Mutating a minibinder against a bacterial aldolase

The target was 2-dehydro-3-deoxyphosphogluconate aldolase / (4S)-4-hydroxy-2-oxoglutarate aldolase from Bacillota.

Target sequence: MKDNFPKVTIILRGYTYEQVKTVMEVLKDKHQQFALEITLNSPDVFTTINKISREFGEKFYIGAGTVLSLEDANNAIDAGARFILSPIKLSKEILDVCKAKKILSIPAAMTATEVMELKNNGADIIKIFPASIVGVEFFKDIQAPLGKLPLMAVGGVSSGNALEFFDNQAAYVGIASGIFNKEDILSQNSTGLKESLTLFDKKVLCKMDSK

Starting binder sequence: SPLDDLAAAIEEAHASLEPDGDVRRQFTRIFKARLRIHARTTDPAAFERAGELLNLARLRYFQRFGGD

Computed backbone of the complex, before any changes:
């Protein structure tokens, strides 16, 4: 089941339910390629997570970002999130709650020490954040002595560089403004969103399949 | 101390009214400086504080730039 987590997580920060729903409709049947993260600083976020999970959650992984505390984790899980992301290294206590409830945990790291600490504490995926500052070579370099690790590159990732992270042994990427134009999401411009998705498929997804 | 300087730089970048490109460069310098400190410290209390400052830097970066 964890082996089926999609390679690309789309990060939607600060959008309404209707704006998120439009993105999900544009994604259509691409649930094998994309997971969806809704950040907790979004308006009416727990209602949005609940509605999106009910409408799309049979096919898509729907998760919560900006989880900073046990309360955040519990509220997101209660709303229907199947995974949680954080911009910080999370405590073992939070990771244990996620594991007990069968929720994927994706805390942040940027050093080998932090990565191994989170792995030993039971994190399912380890978010390298900000990935563009850490650099693509970190991913392959840390895995040479430590073996294969479930690393997600987040921060500065876009259609233009996602393939480079995958080529350097990132297992996953998380992308915020680097895949869709913010104005297209805000205005619910399905045509613009489809154009951006087509470009991402051409630049990234199609090239991953040919390898 | 280098950790006091780092803590001050993190809060200065967080409070900055400069354009996003300038603030992104400030955080890049903060993260690189932090990584050099972590590699060099042998004091357990300094090691723990360096880890806490790394978390703070990531949180402040996220507050400004999100997942970008």
């Amino acid at each position: 089941m964890k082996d089926n987590f999609p390679k690309v997580t789309i990060i939607l920060r600060g959008y309404t339910y209707e704006q998120v729903k439009t993105v999900m409709e544009v994604l259509k049947d691409k649930h094998q390629q994309f997971a969806l993260e809704i950040t907790l600083n979004s308006p009416d976020v727990f209602t949005t997570i609940n509605k999106i999970s009910r409408e799309f959650g049979e096919k898509f992984y729907i998760g919560a970002g900006t989880v900073l505390s046990l309360e955040d984790a519990n509220n997101a899980i209660d709303a229907g999130a199947r995974f949680i992301l954080s911009p910080i290294k999370l405590s073992k206590e939070i990771l244990d709650v996620c594991k007990a409830k069968k929720i994927l945990s994706i805390p942040a790291a940027m050093t080998a020490t932090e990565v191994m600490e989170l792995k030993n504490n039971g994190a399912d995926i380890i978010k390298i954040f900000p990935a563009s500052i850490v650099g693509v070579e970190f991913f392959k370099d840390i895995q040479a002595p430590l073996g294969k690790l479930p690393l997600m590159a987040v921060g500065g990732v876009s259609s233009g560089n996602a393939l480079e992270f995958f080529d350097n042994q990132a297992a996953y990427v998380g992308i915020a403004s680097g895949i869709f134009n913010k104005e297209d999401i805000l205005s619910q411009n399905s045509t613009g969103l489809k154009e951006s998705l087509t470009l991402f498929d051409k630049k990234v997804l199609c090239k991953m399949d040919s390898k | 101390s280098p950790l006091d300087d780092l803590a001050a730089a993190i809060e200065e970048a967080h409070a900055s009214l400069e354009p996003d490109g300038d603030v992104r460069r400030q955080f890049t310098r903060i993260f690189k400086a932090r990584l050099r400190i972590h590699a060099r410290t042998t004091d357990p209390a300094a090691f723990e504080r360096a880890g806490e400052l790394l978390n703070l830097a990531r949180l402040r970066y996220f507050q400004r730039f999100g997942g970008d």

Every structure and effect described here came from a computer model's prediction of the interface, and none was measured.

1. The binder received F to S at position 62, in helix 3, and G to D at position 67, in its C-terminal tail. Per the model, the pair probably enhanced recognition of the target. The smaller S62 gave up target T66 but still lay against P87 and F129. D67 kept the glycine's backbone hydrogen bond to target G155, packed against I11 and V154, and formed salt bridges with R13 and K127. Those positive partners plausibly outweighed repulsion from nearby target E37, although neither mutation was tested alone. Both were carried forward into the reference, the best design so far, on which each new variant was built and judged.

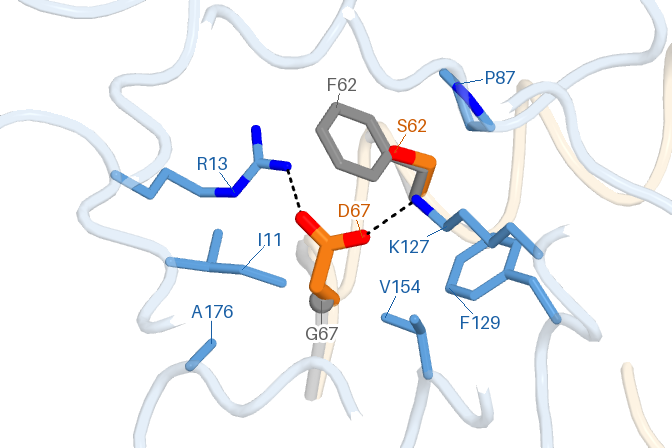
G to D at 67 and F to S at 62, with old side chains gray, new ones orange, and target residues including R13, P87, K127 and F129 blue. Each close-up shows one of several predicted models, with close polar atoms joined by dashes; the text goes by what most predictions agree on, which may be fewer bonds.

2. Swapping in L to M at position 54 and S to N at position 62, both in helix 3, left a binder predicted to be about equally good. M54 stayed on target M110 and exchanged E114 for T111. N62 kept target P87 and F129 and added a backbone hydrogen bond to R13, while binder Y61 lost target I133. Each mutation preserved its position's character, hydrophobic or polar, which may explain the tolerance. Neither was kept.

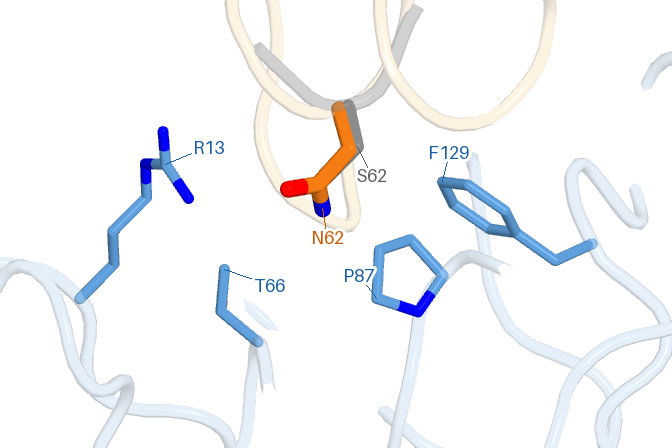
S to N at 62, with target R13, T66, P87 and F129.

3. Here F to N at position 31, in helix 2, together with L to M at position 54, lowered predicted binding. F31 had covered a hydrophobic patch formed by target M110, P130 and I133, whereas N31 only grazed T111. M54 still met target M110, and new contacts from binder R24 and F27 evidently did not compensate. Since M54 had been tolerated in variant 2, the likelier cause was replacing a nonpolar ring with a short, polar amide.

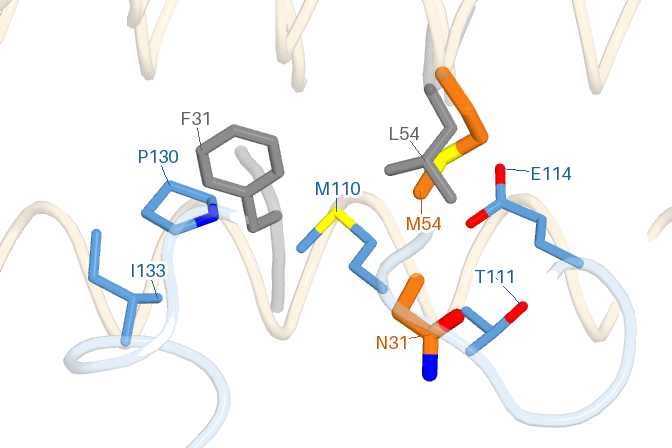
L to M at 54 and F to N at 31, with target M110, T111, E114, P130 and I133.

4. Engineered into the reference, R to Y at position 58, in helix 3, and G to W at position 66, in the tail, greatly loosened predicted binding. R58 had rested against target A109, M110 and F129 and formed a salt bridge with E114, while G66 had hardly met the target. The model could not place this variant reliably, so its contacts were unknown. Losing the positive charge and crowding a flexible tail were both plausible causes.

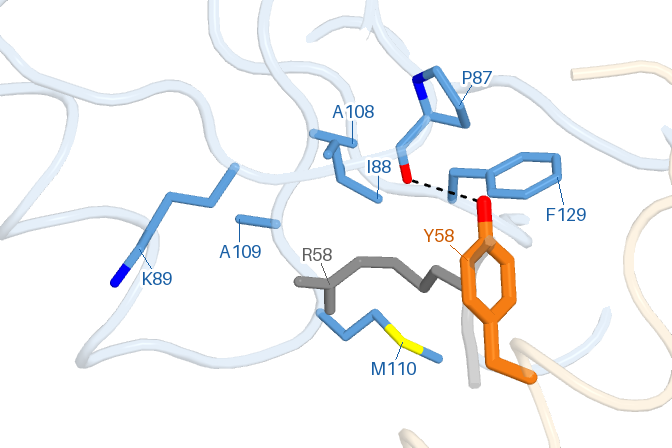
R to Y at 58, with target P87, A109, M110 and F129 among the residues shown.

5. Per the model, L to Y at position 35, in helix 2, and L to F at position 59, in helix 3, probably impaired recognition of the target. Position 35 remained marginal, brushing target M110 instead of T111, and F59 met target L68 just as the leucine had. The binder shifted, however, separating its N55 from target K89 and bringing its D68 near the like charge of target E37. The larger rings may have been hard to accommodate in the original orientation.

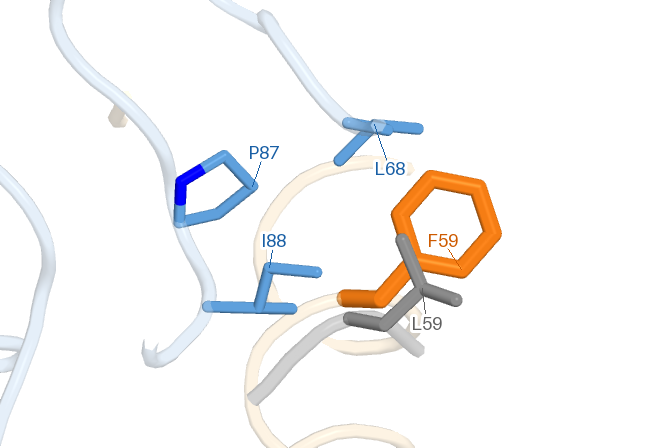
L to F at 59, with target L68, P87 and I88.

6. Swapping in F to L at position 31 and L to I at position 35 gave what was predicted to be a weaker binder. L31 reached the same target residues as the phenylalanine, M110, P130 and I133, and I35 lost only a faint contact with T111. The contacts therefore did little to explain the result, though a leucine may cover that patch less fully than an aromatic ring.

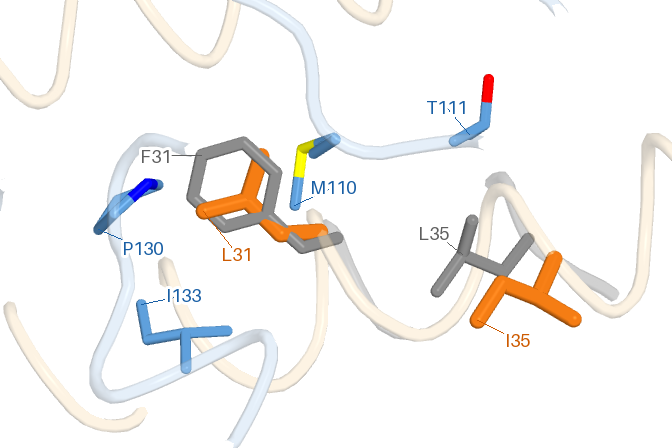
F to L at 31 and L to I at 35, with target M110, T111, P130 and I133.

7. Here F to M at position 31 and D to H at position 68, the binder's last residue, sharply lowered computed binding. M31 stayed on the hydrophobic patch. D68 had made a backbone hydrogen bond with target G156 and had bonded to both the backbone and side chain of S177. H68 still lay against S177 and bonded to it, but lost the links to the target's backbone. A less secure tail may have added to the cost of removing the ring at 31.

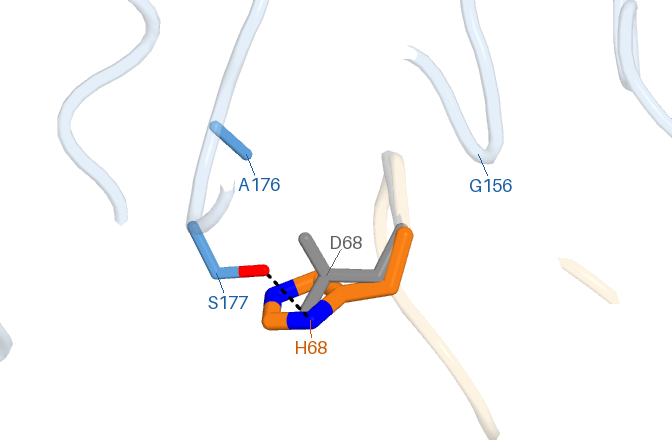
D to H at 68, with target G156, A176 and S177.

8. Built into the reference, R to D at position 58 and L to F at position 59 loosened modelled binding severely. No dependable arrangement of the complex emerged. Aspartate put a short, negative side chain where arginine had paired with target E114, so attraction may have turned into repulsion. F59, which had also appeared in the unfavorable variant 5, could have contributed.

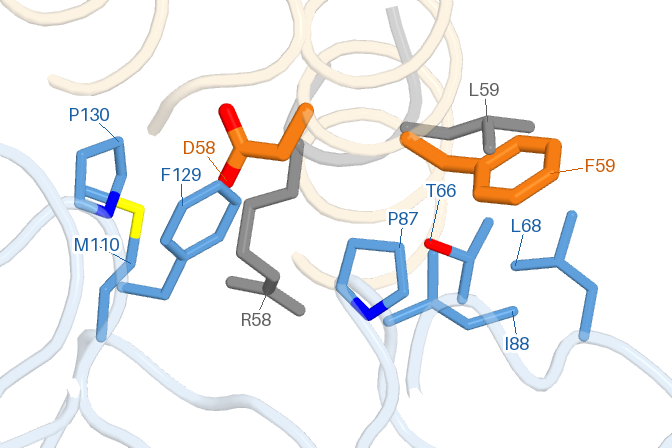
R to D at 58 and L to F at 59, overlaid on the earlier design's pose, with target L68, P87, M110 and F129.

9. Per the model, S to T at position 62 and D to L at position 68 probably impaired recognition. T62 kept target P87 but lost F129, and binder R58 and Y61 lost target M110 and I133, respectively. The new leucine retained the backbone bond with target G156 but merely rested against S177. A hydrocarbon side chain cannot form hydrogen bonds, so it probably suited this polar site poorly.

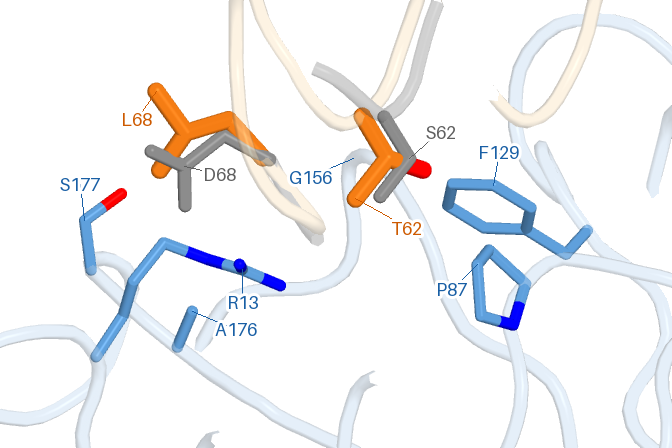
D to L at 68 and S to T at 62, with target P87, F129, G156 and S177.

10. Swapping in F to R at position 31 and D to G at position 67 left a far weaker binder in the prediction. The charged R31 scarcely reached target M110. G67 made a backbone hydrogen bond to target K127, but the aspartate's salt bridges and packing were gone. The binder also moved, and its D68 lost its bonds to the target's backbone. Two separate anchors appeared to have been damaged at once.

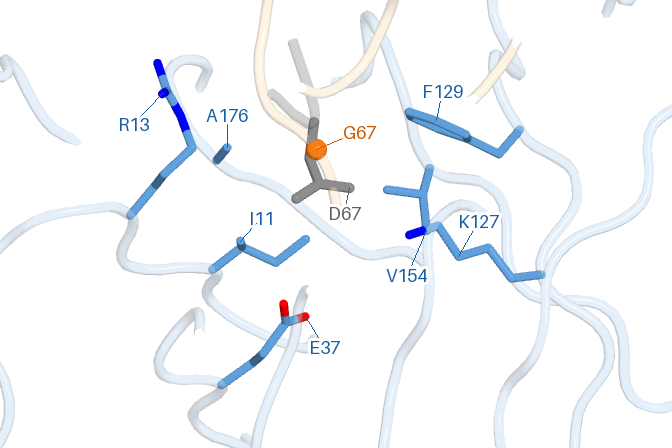
D to G at 67, with target I11, R13, E37, K127 and V154.

11. Here D to F at position 67 and D to L at position 68 greatly lowered predicted binding. F67 lay against target R13 and G14 instead of occupying the site by K127, and the leucine at 68 found no lasting partner. With both carboxylates replaced by hydrophobic groups, the tail lost its salt bridges and hydrogen bonds, which probably accounted for the drop.

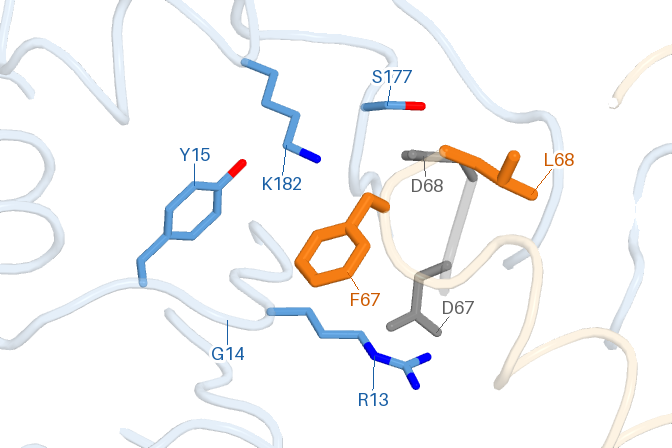
D to F at 67 and D to L at 68, with the old binder overlaid on the new pose beside target R13, G14, Y15, S177 and K182.

12. Engineered into the reference, N to M at position 55, in helix 3, and D to E at position 67 markedly loosened computed binding. M55 still packed against target I88 and K89 but lost the hydrogen bond to the K89 backbone. E67 kept the negative charge yet formed neither salt bridge, only skimming target F129, G155 and A176. This suggested that side-chain length mattered at 67 as well as charge, although the loss at 55 could have shared the blame.

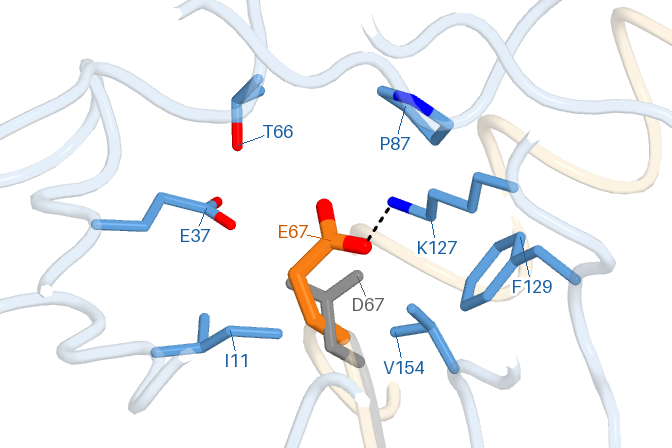
D to E at 67, with target I11, E37, K127, F129 and V154.

13. Per the model, T to M at position 28, in helix 2, and G to E at position 66 probably impaired recognition of the target. Position 28 stayed at the fringe of target I133. E66 gained packing against target R13 and a salt bridge with K182, but its neighbor D67 lost target I11 and K127. The new charge pair may have drawn the tail away from a more valuable one.

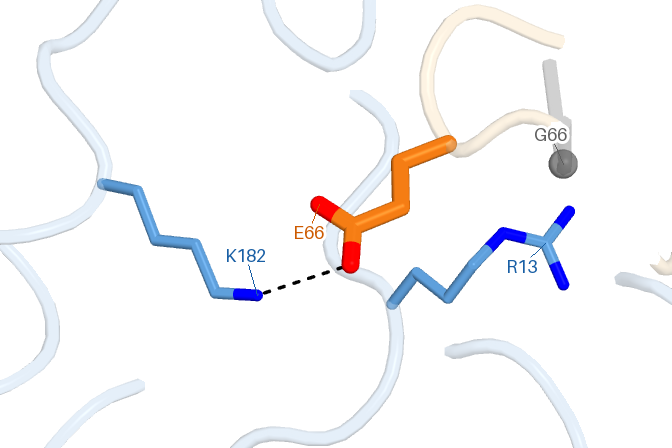
G to E at 66, with target R13 and K182.

14. Swapping in L to A at position 35 and D to I at position 67 produced a binder expected to be much weaker. A35 made no consistent contact, and I67 touched only target F129 in place of the aspartate's whole network. The binder repositioned, with its F31 leaving target P130 and I133. As in variant 11, a hydrophobic residue seemed a poor substitute at a site flanked by positive charges.

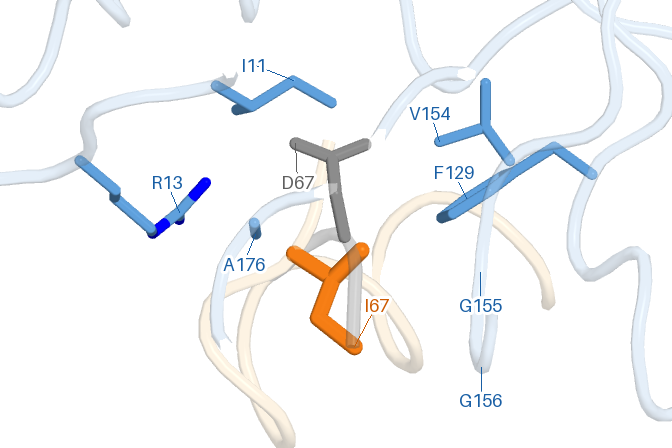
D to I at 67, with target I11, R13, F129, V154 and G155.

15. Here N to E at position 55 and R to Y at position 58 steeply lowered modelled binding. The mutations replaced the residues that had bonded to the backbone of target K89 and paired with E114, and the model found no trustworthy placement for the binder. Variants 4 and 8 had behaved likewise. Their shared loss of R58 pointed to that arginine as an anchor, though it was never mutated alone.

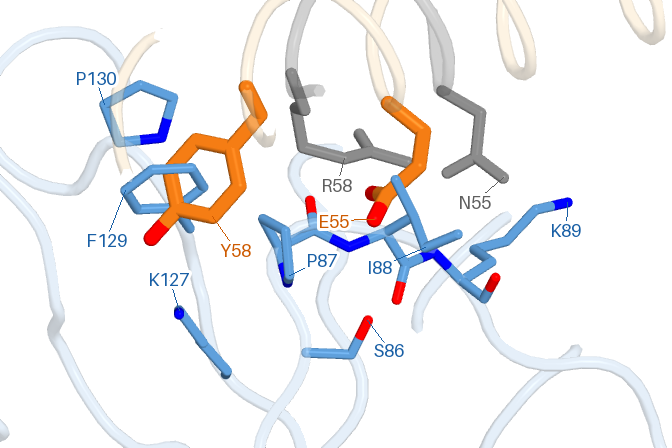
R to Y at 58 and N to E at 55, overlaid on the earlier design's pose, with target P87, I88, K89 and F129.

16. Introduced into the reference, L to I at position 59 and G to W at position 66 greatly loosened predicted binding. I59 kept target L68 and added I88, while W66 settled against target R13 and G14. Elsewhere, binder N55, R58 and S62 lost packing against target K89, M110 and P87, respectively. Local gains thus came with losses along helix 3, perhaps because the tail needed glycine's small size or backbone freedom.

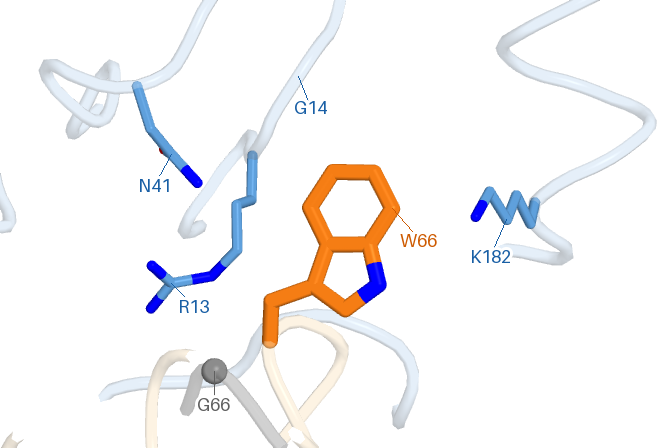
G to W at 66, with target R13, G14, N41 and K182.

17. The binder received R to L at position 34, in helix 2, and D to N at position 68. Per the model, these probably enhanced recognition by a wide margin. Neither residue at 34 contacted the target consistently. N68 kept the hydrogen bonds to target S177 but lost the one to G156. Binder L35, H38 and L59 gained packing against target M110, T111 and I88, respectively, while binder Y61 lost I133 and D67 lost its bond to G155. The neutral amide may have preserved useful bonding while easing repulsion within an acidic tail, and L34 may have helped helix 2 settle. Their contributions could not be separated, and both entered the new reference.

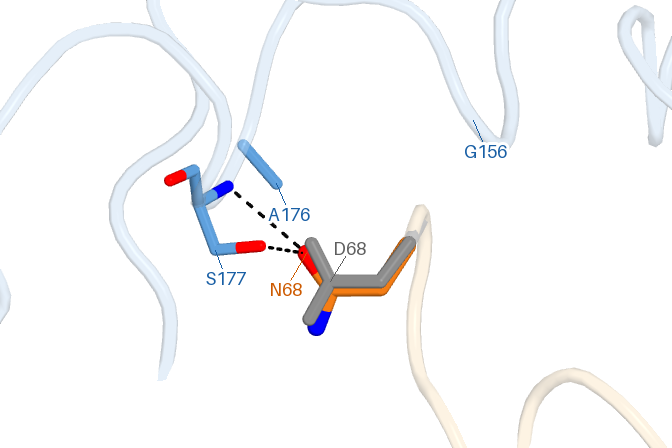
D to N at 68, with target G156, A176 and S177.

18. Swapping in S to F at position 62 and D to G at position 67, which restored the starting residues there, left a weaker predicted binder. F62 regained target T66 and made a backbone hydrogen bond to R13. G67 lost the salt bridge with target K127 and only brushed F129 and V154, and binder L59 lost target I88. The S62 and D67 pair was thus favored in a second background and was retained.

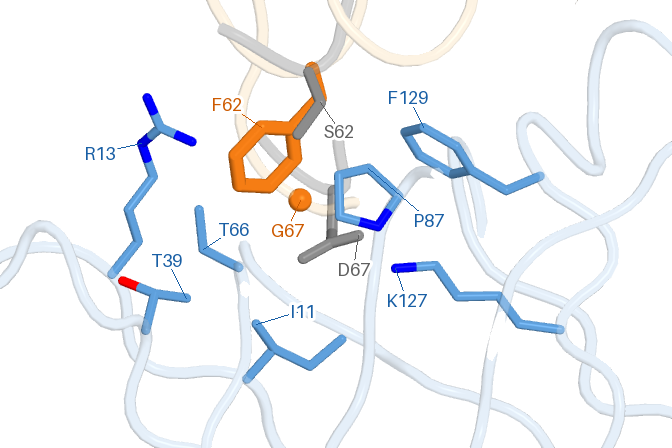
D to G at 67 and S to F at 62, with target R13, T66, P87, K127 and F129.

The best design overall was variant 17, predicted to bind far better than the start. It carried R to L at position 34, F to S at position 62, G to D at position 67 and D to N at position 68.

Final binder sequence: SPLDDLAAAIEEAHASLEPDGDVRRQFTRIFKALLRIHARTTDPAAFERAGELLNLARLRYSQRFGDN

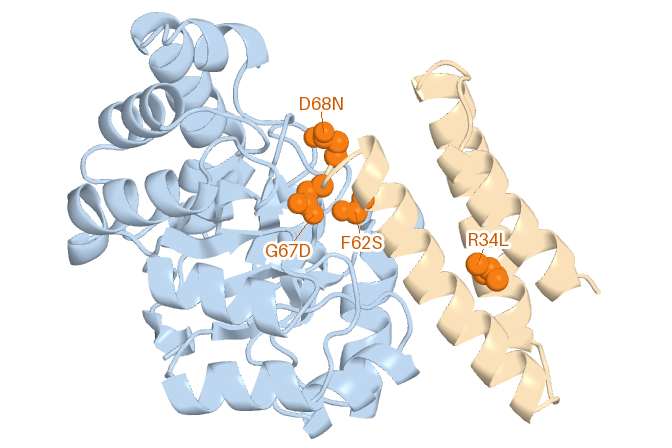
The whole final complex, with the target pale blue, the binder pale orange and the side chains that differ from the start as orange spheres.

The final interface was modelled with confidence, and the predictions favored a hydrophobic center supported by well-placed polar groups. Because mutations came in pairs, the preferences at single positions remained inferences. On helix 2, the favored residue at 31 was phenylalanine, covering target M110, P130 and I133. On helix 3, it was arginine at 58, lying along target M110 and F129 and pairing with E114. Around it, binder N55 bonded to the backbone of target K89, L54 and L59 met nonpolar target side chains, and the untested Y61 lay against target F129 and P130. A small polar residue served at 62.

In the tail, the predictions favored glycine at 66, aspartate at 67 to reach target K127, and asparagine at 68 to bond with target S177, the last in combination with leucine at 34. They disfavored variants that replaced F31, N55 or R58, put aromatic rings at 35 and 59, added bulk at 66, lengthened or neutralized the side chain at 67, or placed leucine or histidine at 68.